Designing a nanobody against a plant cyclin domain

The target was a cyclin N-terminal domain-containing protein from flowering plants (Mesangiospermae), and its sequence may represent just one domain.

Target sequence: MIYPAVDTFYLTNEQLKNSPSRRDGIDDATETTLQIYGCNFIQESGILLKLPQAVLATGQVLFHCFYCKKSYAHYNVKRVAASCVWPASKLEECPRKARQVLTIFHRLECWKENLP

The binder was a 126-residue nanobody, numbered sequentially along its chain rather than by an antibody scheme.

Starting sequence: QVQLQESGGGLVAAGGSLRLSCAASGNITDDDLFGWYRQAPGKERELVASILGRRGTGYADSVKGRFTISRDNAKNTVYLAMASLKPEDTAVYYCAAALDYGGIIIGPGGGAYDYWGQGTQVTVSS

Here is the predicted structure of the unmutated complex.
């Protein structure tokens, strides 16, 4: 049985070359850079939160699925990556609390956004 | 607010190696996106490599496996190590940056790089 979300995991080579980000004019090299950055962000934040590897992997899958349908030009890679950890924790029934996750992501965001 | 200066270009025989350096005038951080572009005579400028953070790297298909982008934030420098050089790699190479990454801004050439160096010539002889 194929789940509806799974069809975004099995894109053809042509579909990968014609992503929403590529249609917005983002180079393949830049798209790859952002993909690796986002996955590393999820992994490093998950390590700080002491989340199981299964949660980190689920978050990374959610991240890839999001950008199969959305463009890096319109959705900030760091914010999307952070947003994937919370749903992954709930899906894996991890005991990490929302406040701990938001605190880690807020620290990471504050370095860039210079927010109060 | 940053000046970028490339160095390390020159003439090299096919199969040879070069390492380009891009020195930034200010402090660079893991939130700054850097790229190396090249432009051959009569061709459009193309992105050959980019880096964000410590491990977010991407390469054009034409240079994968031969070029390596890296950074040293302590020296405010970004590098492009070029190996197995081919005559087709002959171009002016430009360092480019988008500081304080907060999203990708679409611009000419598919990137949102606000700062550019003057370029360094790489010539690969057969």
């Amino acid at each position: 049985m194929i789940y509806p979300a799974v069809d975004t995991f099995y894109l053809t080579n042509e579909q990968l070359k014609n992503s929403p980000s590529r249609r917005d004019g983002i180079d393949d090299a830049t798209e790859t850079t952002l993909q690796i950055y986002g996955c590393n962000f999820i992994q490093e934040s998950g390590i700080l939160l002491k989340l199981p590897q299964a949660v980190l992997a689920t978050g990374q899958v959610l991240f890839h699925c999001f950008y199969c349908k959305k463009s890096y030009a319109h959705y900030n890679v760091k914010r999307v990556a952070a947003s994937c950890v919370w749903p992954a924790s709930k899906l894996e029934e991890c005991p990490r609390k929302a406040r701990q996750v938001l605190t880690i992501f807020h620290r990471l965001e504050c370095w860039k956004e210079n927010l109060p | 607010q940053v000046q970028l200066q490339e160095s390390g270009g020159g003439l090299v025989a096919a199969g040879g190696s070069l390492r380009l350096s891009c020195a930034a005038s200010g402090n660079i951080t893991d939130d700054d996106l850097f790229g190396w572009y090249r432009q051959a005579p009569g061709k459009e400028r193309e992105l050959v490599a980019s880096i964000l953070g410590r491990r977010g790297t991407g390469y054009a298909d034409s240079v994968k496996g031969r070029f390596t982008i890296s950074r040293d934030n302590a020296k405010n420098t970004v590098y492009l190590a070029m190996a197995s050089l081919k005559p087709e790699d002959t171009a002016v190479y430009y360092c480019a940056a988008a500081l304080d990454y907060g999203g990708i801004i679409i611009g000419p050439g598919g990137g949102a790089y606000d700062y550019w160096g003057q370029g360094t010539q790489v010539t690969v002889s057969s």

The site comprised a loop and helix running from target D24 to E44, together with a neighbouring stretch from Y72 to K78. All structures and effects on binding were computed from a model of the interface, and none was measured. Each round applied its changes to the running best, initially the starting design.

Round 1. D31->S + G53->F + Y101->R changed all three CDRs. D31 had formed a salt bridge with target K78, G53 had grazed target Y37, and Y101 had packed against target L34. The predicted effect was a probable impairment, and the starting design stayed. The variant had no reliable pose. Losing the salt bridge, crowding Y37 or bringing a charge near L34 could each have contributed.

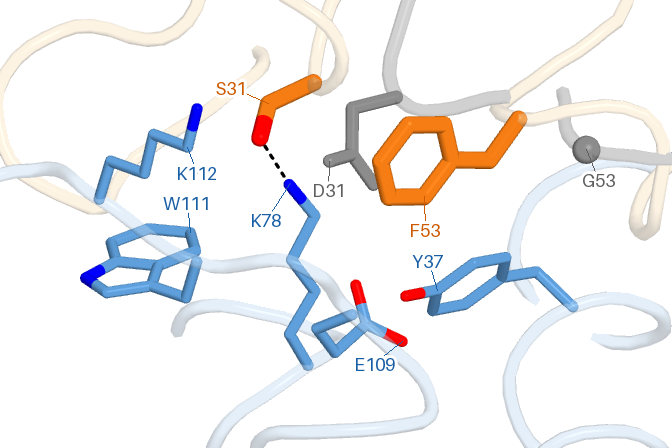
D31->S and G53->F near target Y37 and K78, with old side chains in gray, new ones in orange and target residues in blue. Here and below, any dashes link polar atoms that lie close in one sampled model; a bond that most other predictions lack is treated as absent in the text.

Round 2. In S50->A + G56->A + Y101->L, S50 had hydrogen-bonded to target T33, G56 had skimmed target T33, I36 and Y37, and Y101 had rested on target L34. The variant's predicted binding outperformed the running best, and all three changes were carried forward. A50 kept a backbone hydrogen bond to T33 and packed against it, while A56 packed on T33, I36 and Y37. L101 made a backbone hydrogen bond to target N76 and packed on target V77, and binder D31 gained a hydrogen bond to target Y37. Modest nonpolar groups plausibly fitted these surfaces well, though no single change could be credited.

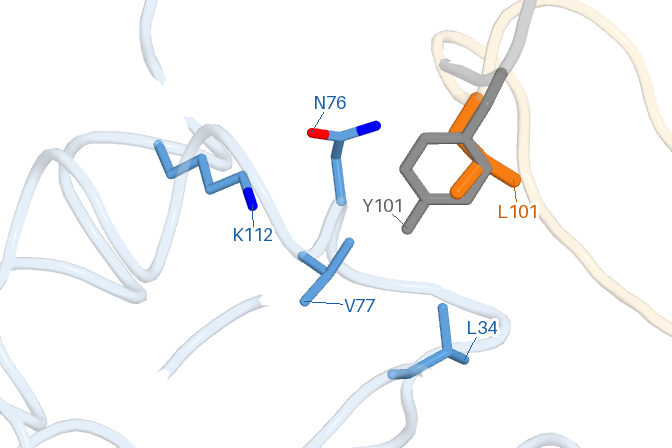
Y101->L near target L34, N76 and V77.

Round 3. A56->L + G102->H + G107->Q enlarged three small residues. A56 had packed on target T33, I36 and Y37, G102 had brushed target N76, and G107 had brushed target D24 and G25. Predicted binding came out far weaker than for the running best, with no dependable pose. Leucine may have overfilled the space that suited alanine, or CDR3 may have needed one of those glycines.

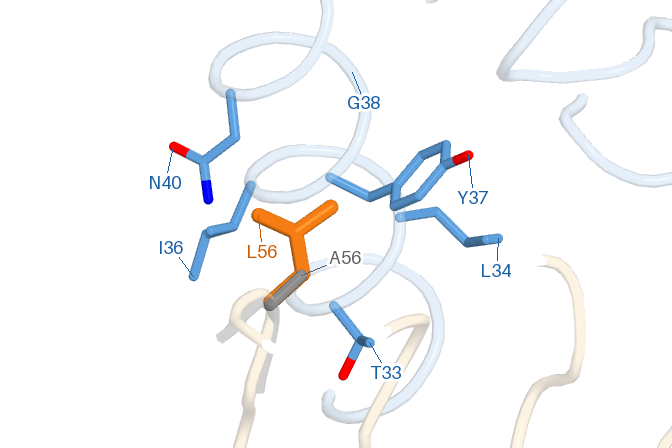
A56->L, overlaid on the earlier pose, near target T33, I36 and Y37.

Round 4. I51->E replaced a CDR2 residue in only marginal contact with target T33. The modelled complex showed improved binding, and E51 was kept. The glutamate itself still hardly met T33, but binder R54 now packed on target Y37 and F41 and made a backbone hydrogen bond to target N40. The benefit was therefore probably indirect, through a repositioning of CDR2.

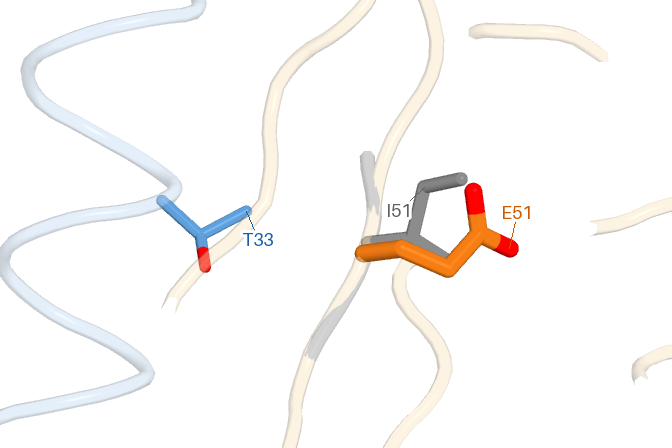
I51->E beside target T33.

Round 5. In L52->I + G53->P + G110->A, L52 had packed on target Y37, G53 had grazed it, and G110 had lightly touched target D24 and G25. The prediction was a probable impairment, and a large one. No trustworthy pose emerged. Isoleucine branches close to the backbone and proline restricts it, so either might have distorted CDR2 against Y37.

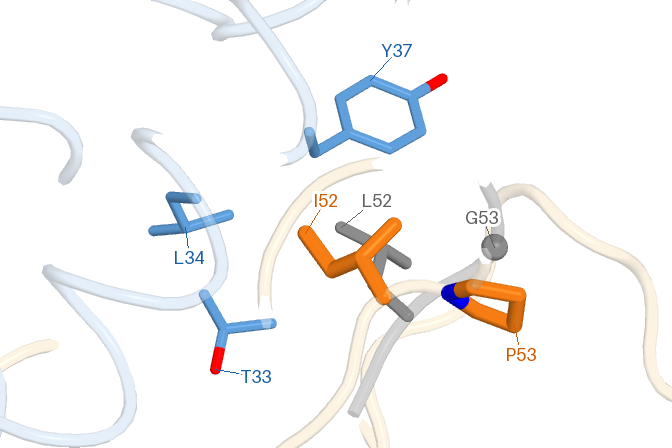
L52->I and G53->P, overlaid on the earlier pose, near target T33, L34 and Y37.

Round 6. L52->D + L101->V altered two leucines that both packed on target Y37. L101 also packed on target V77 and made a backbone hydrogen bond to target N76. The variant's computed binding badly underperformed the running best, and the model could not place it with confidence. A carboxylate is a poor partner for an aromatic face and valine has less reach than leucine, so both changes may have stripped packing from Y37.

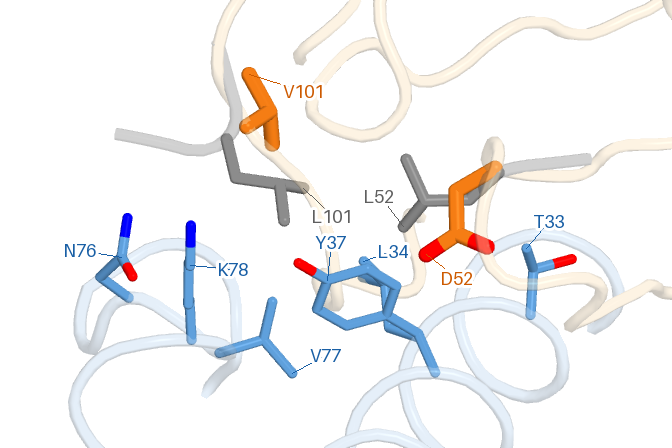
L52->D and L101->V, overlaid on the earlier pose, near target Y37, N76 and V77.

Round 7. Y113->S shortened a CDR3 residue that had hydrogen-bonded to target T30. Binding was predicted to be much weaker than for the running best, and the pose became uncertain. Serine retains a hydroxyl but probably could not reach T30, and the lost ring may also have supported CDR3.

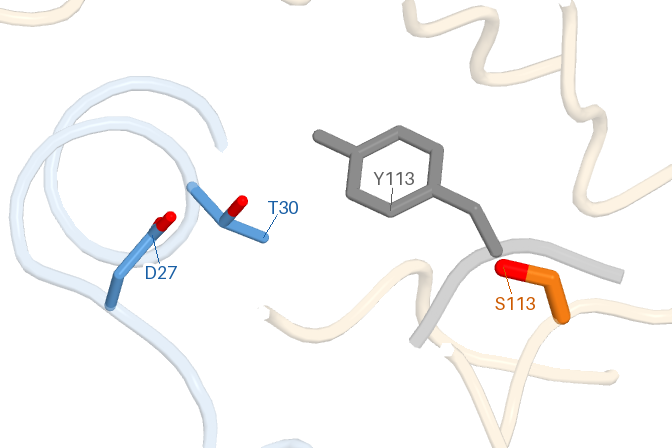
Y113->S near target D27 and T30.

Round 8. T57->V exchanged a hydroxyl for a methyl at a residue just touching target T32, T33 and I36. The modelled complex showed severely impaired binding and no settled pose. Such faint contacts did not explain the loss, although the hydroxyl may have helped hold CDR2 in shape.

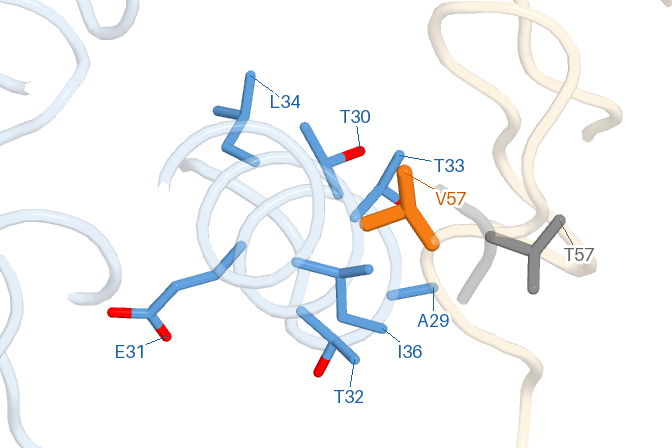
T57->V, overlaid on the earlier pose, near target T32, T33 and I36.

Round 9. In L52->W + G110->Q, L52 had lain against target Y37, and G110 had skirted target D24 and G25. The computed verdict was a probable and substantial impairment, without a credible pose. Tryptophan may have been too bulky beside Y37. Branched, acidic and aromatic replacements had now all accompanied losses, suggesting a preference for leucine at 52, though none was tested alone.

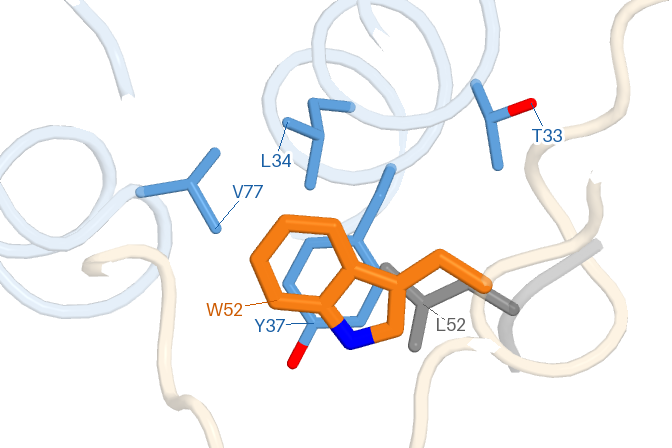
L52->W, overlaid on the earlier pose, near target T33, L34 and Y37.

Round 10. G103->Y + I104->R changed adjacent CDR3 residues. G103 had made no consistent target contact, and I104 had only brushed target L34, Y72 and A73. The variant's predicted binding outperformed the running best, and both changes were retained. Y103 grazed target N76 and E109, and R104 made a backbone hydrogen bond to N76. Binder I105 gained packing on target Y75, and binder P108 on target D24. Against this, binder L101 lost its packing on target Y37 and V77, and binder R54 came near the like charge of target K78. CDR3 seemed to have reseated in a way that was favorable overall.

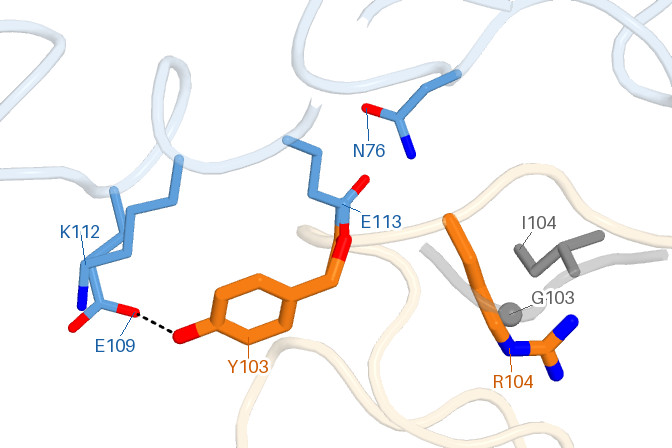
G103->Y and I104->R near target N76 and E109, with the earlier binder overlaid on the new pose.

Round 11. In R54->K + D100->N + Y103->A, R54 had packed on target Y37, F41 and E44, with a backbone hydrogen bond to target N40, a salt bridge to E44 and a close approach to target K78. D100 had lacked steady contacts, and Y103 had grazed target N76 and E109. Predicted binding came out about equal to the running best, which stayed in place. K54 preserved the bonds to N40 and E44, losing both the F41 packing and the unfavorable approach to K78. A103 still grazed N76, and binder P108 lost its packing on target A73. Either basic residue apparently served at 54, and the ring at 103 seemed dispensable.

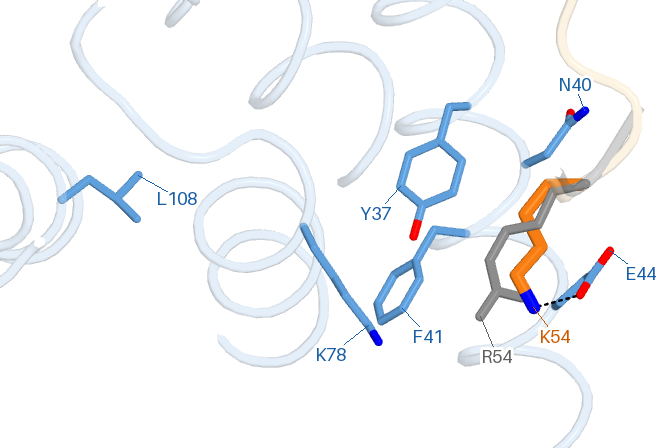
R54->K near target Y37, N40, F41, E44 and K78.

Round 12. In E51->D + G102->S + G109->Q, E51 had grazed target T33, G102 had grazed target N76 and K78, and G109 had shared a backbone-to-backbone hydrogen bond with target D24. The modelled complex showed greatly impaired binding, and no pose could be trusted. Glycine permits backbone angles that other residues resist, so Q109 may have disrupted the bond to D24, though the other changes could also have mattered.

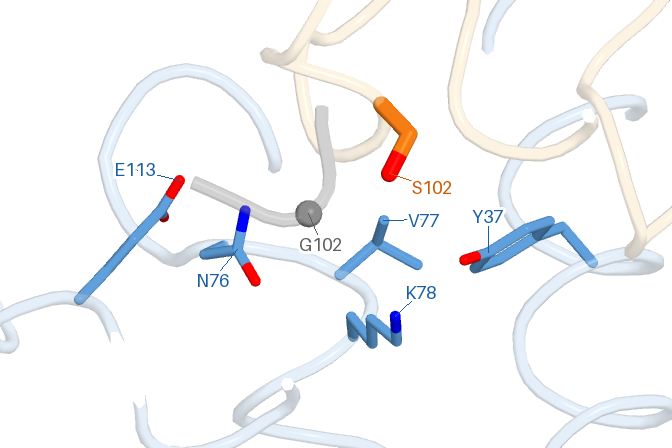
G102->S, overlaid on the earlier pose, near target N76, V77 and K78.

Round 13. R55->G + G109->F replaced an arginine lightly touching target I36 and N40, and the glycine bonded to the backbone of target D24. The prediction was a probable impairment of large size, with the pose unresolved. A ring at 109 may have prevented the two backbones from meeting, while glycine at 55 could have loosened CDR2.

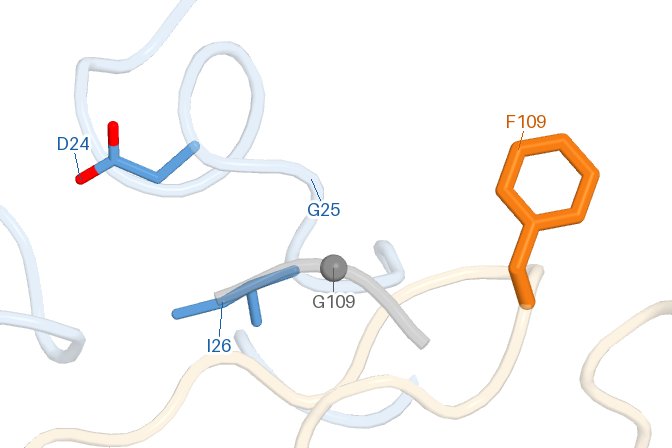
G109->F, overlaid on the earlier pose, near target D24, G25 and I26.

Round 14. In G102->L + Y103->G, both old residues had brushed target N76, with G102 also grazing target K78 and Y103 target E109. The variant's predicted binding fell far short of the running best, and the pose shifted. L102 packed on target Y37 and K78 and made a backbone hydrogen bond to N76, while G103 still brushed N76. Binder R55 took up contacts with target Y37, N40 and E44, but binder R54 lost its hold on Y37 and N40, and binder D31 lost its bond to Y37. The new contacts apparently did not repay those they displaced.

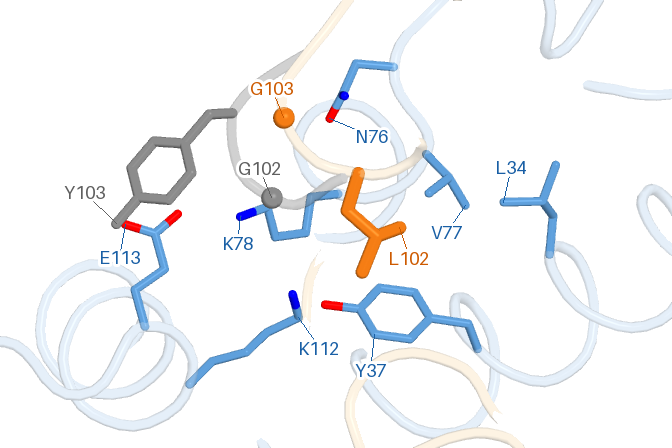
G102->L and Y103->G near target Y37, N76 and K78.

Round 15. G58->D put an acidic side chain on a residue whose backbone had hydrogen-bonded to target T33. Computed binding came out far weaker than for the running best, with no convincing pose. Aspartate probably crowded this close approach, and nearby target D27, D28 and E31 may have repelled it.

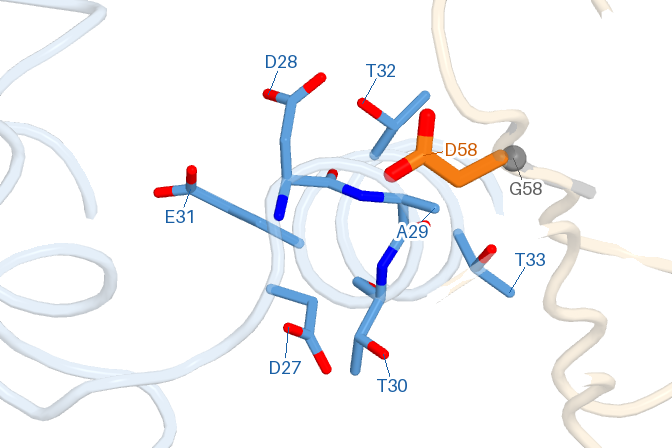
G58->D, overlaid on the earlier pose, near target D27, D28, E31 and T33.

Round 16. In R55->L + G102->S, R55 had been in slight contact with target I36 and N40, and G102 with target N76 and K78. The complex showed sharply impaired binding in the prediction. L55 packed on target Y37, N40 and F41 and made a backbone hydrogen bond to N40, and S102 made one to N76. As in round 14, binder R54 lost its Y37 and N40 contacts and binder D31 its bond to Y37. Position 55 seemed to be a poor substitute for 54 on this part of the helix.

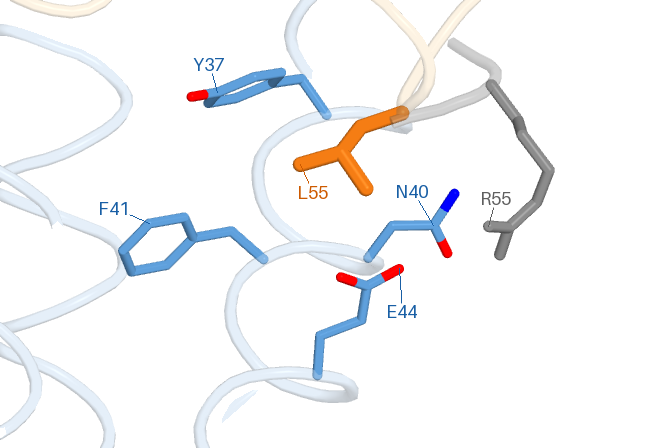
R55->L near target Y37, N40, F41 and E44.

Round 17. In A50->P + G102->R + G110->L, A50 had made a backbone hydrogen bond to target T33, G102 had grazed target N76 and K78, and G110 had grazed target G25. The predicted effect was a probable wash, so the changes were not adopted. P50 gave up the T33 bond and packed on target A29, R102 still only grazed N76 and K78, and L110 made no steady contact. Binder T57 gained a backbone hydrogen bond to T33, binder D31 packed on K78, and binder P108 packed on G25. In the binder's framework, Y37 lost its bond to target D27, and L47 its packing on target A29 and T30. Gains and losses appeared to cancel, and glycine was evidently not essential at 102 or 110.

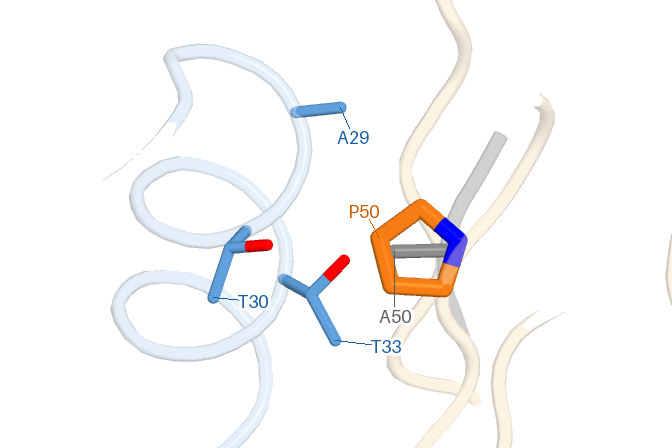
A50->P near target A29, T30 and T33.

The overall best was the design from round 10, carrying S50->A + I51->E + G56->A + Y101->L + G103->Y + I104->R. Its predicted binding was far better than that of the starting design, although confidence in the modelled interface was only moderate.

Final sequence: QVQLQESGGGLVAAGGSLRLSCAASGNITDDDLFGWYRQAPGKERELVAAELGRRATGYADSVKGRFTISRDNAKNTVYLAMASLKPEDTAVYYCAAALDLGYRIIGPGGGAYDYWGQGTQVTVSS

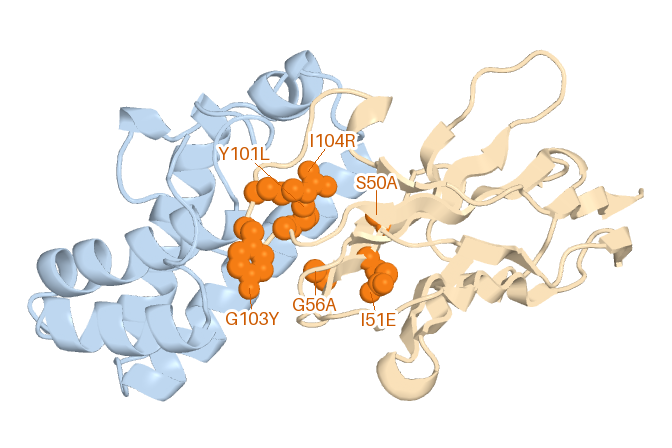
The final complex, with the target in pale blue, the binder in pale orange and side chains that differ from the start as orange spheres.

Along the target's helix, the predictions favored a close fit by CDR2. Binder A50, A56 and G58 kept side chains small around target T33, L52 packed on target Y37, and arginine or lysine at 54 paired with target E44. E51 and T57 mattered despite their slight contacts. Nearby, binder D31 linked target Y37 and K78, while binder Y37, L47 and Y113 held the target's D27 to T30 stretch.

In CDR3, the predictions favored backbone hydrogen bonds from L101 and R104 to target N76, and from G109 to target D24. Nonpolar I105, I106 and P108 supplied packing across target D24, I26, L34 and Y72 to N76. Positions 100, 103 and 110 appeared more permissive.

The clearest things to avoid, each predicted to be costly on its own, were aspartate at 58, valine at 57 and serine at 113. Combined changes also argued, less directly, against replacing L52, R55 or G109, enlarging A56, or adding contacts that displaced binder R54 and D31 from target Y37.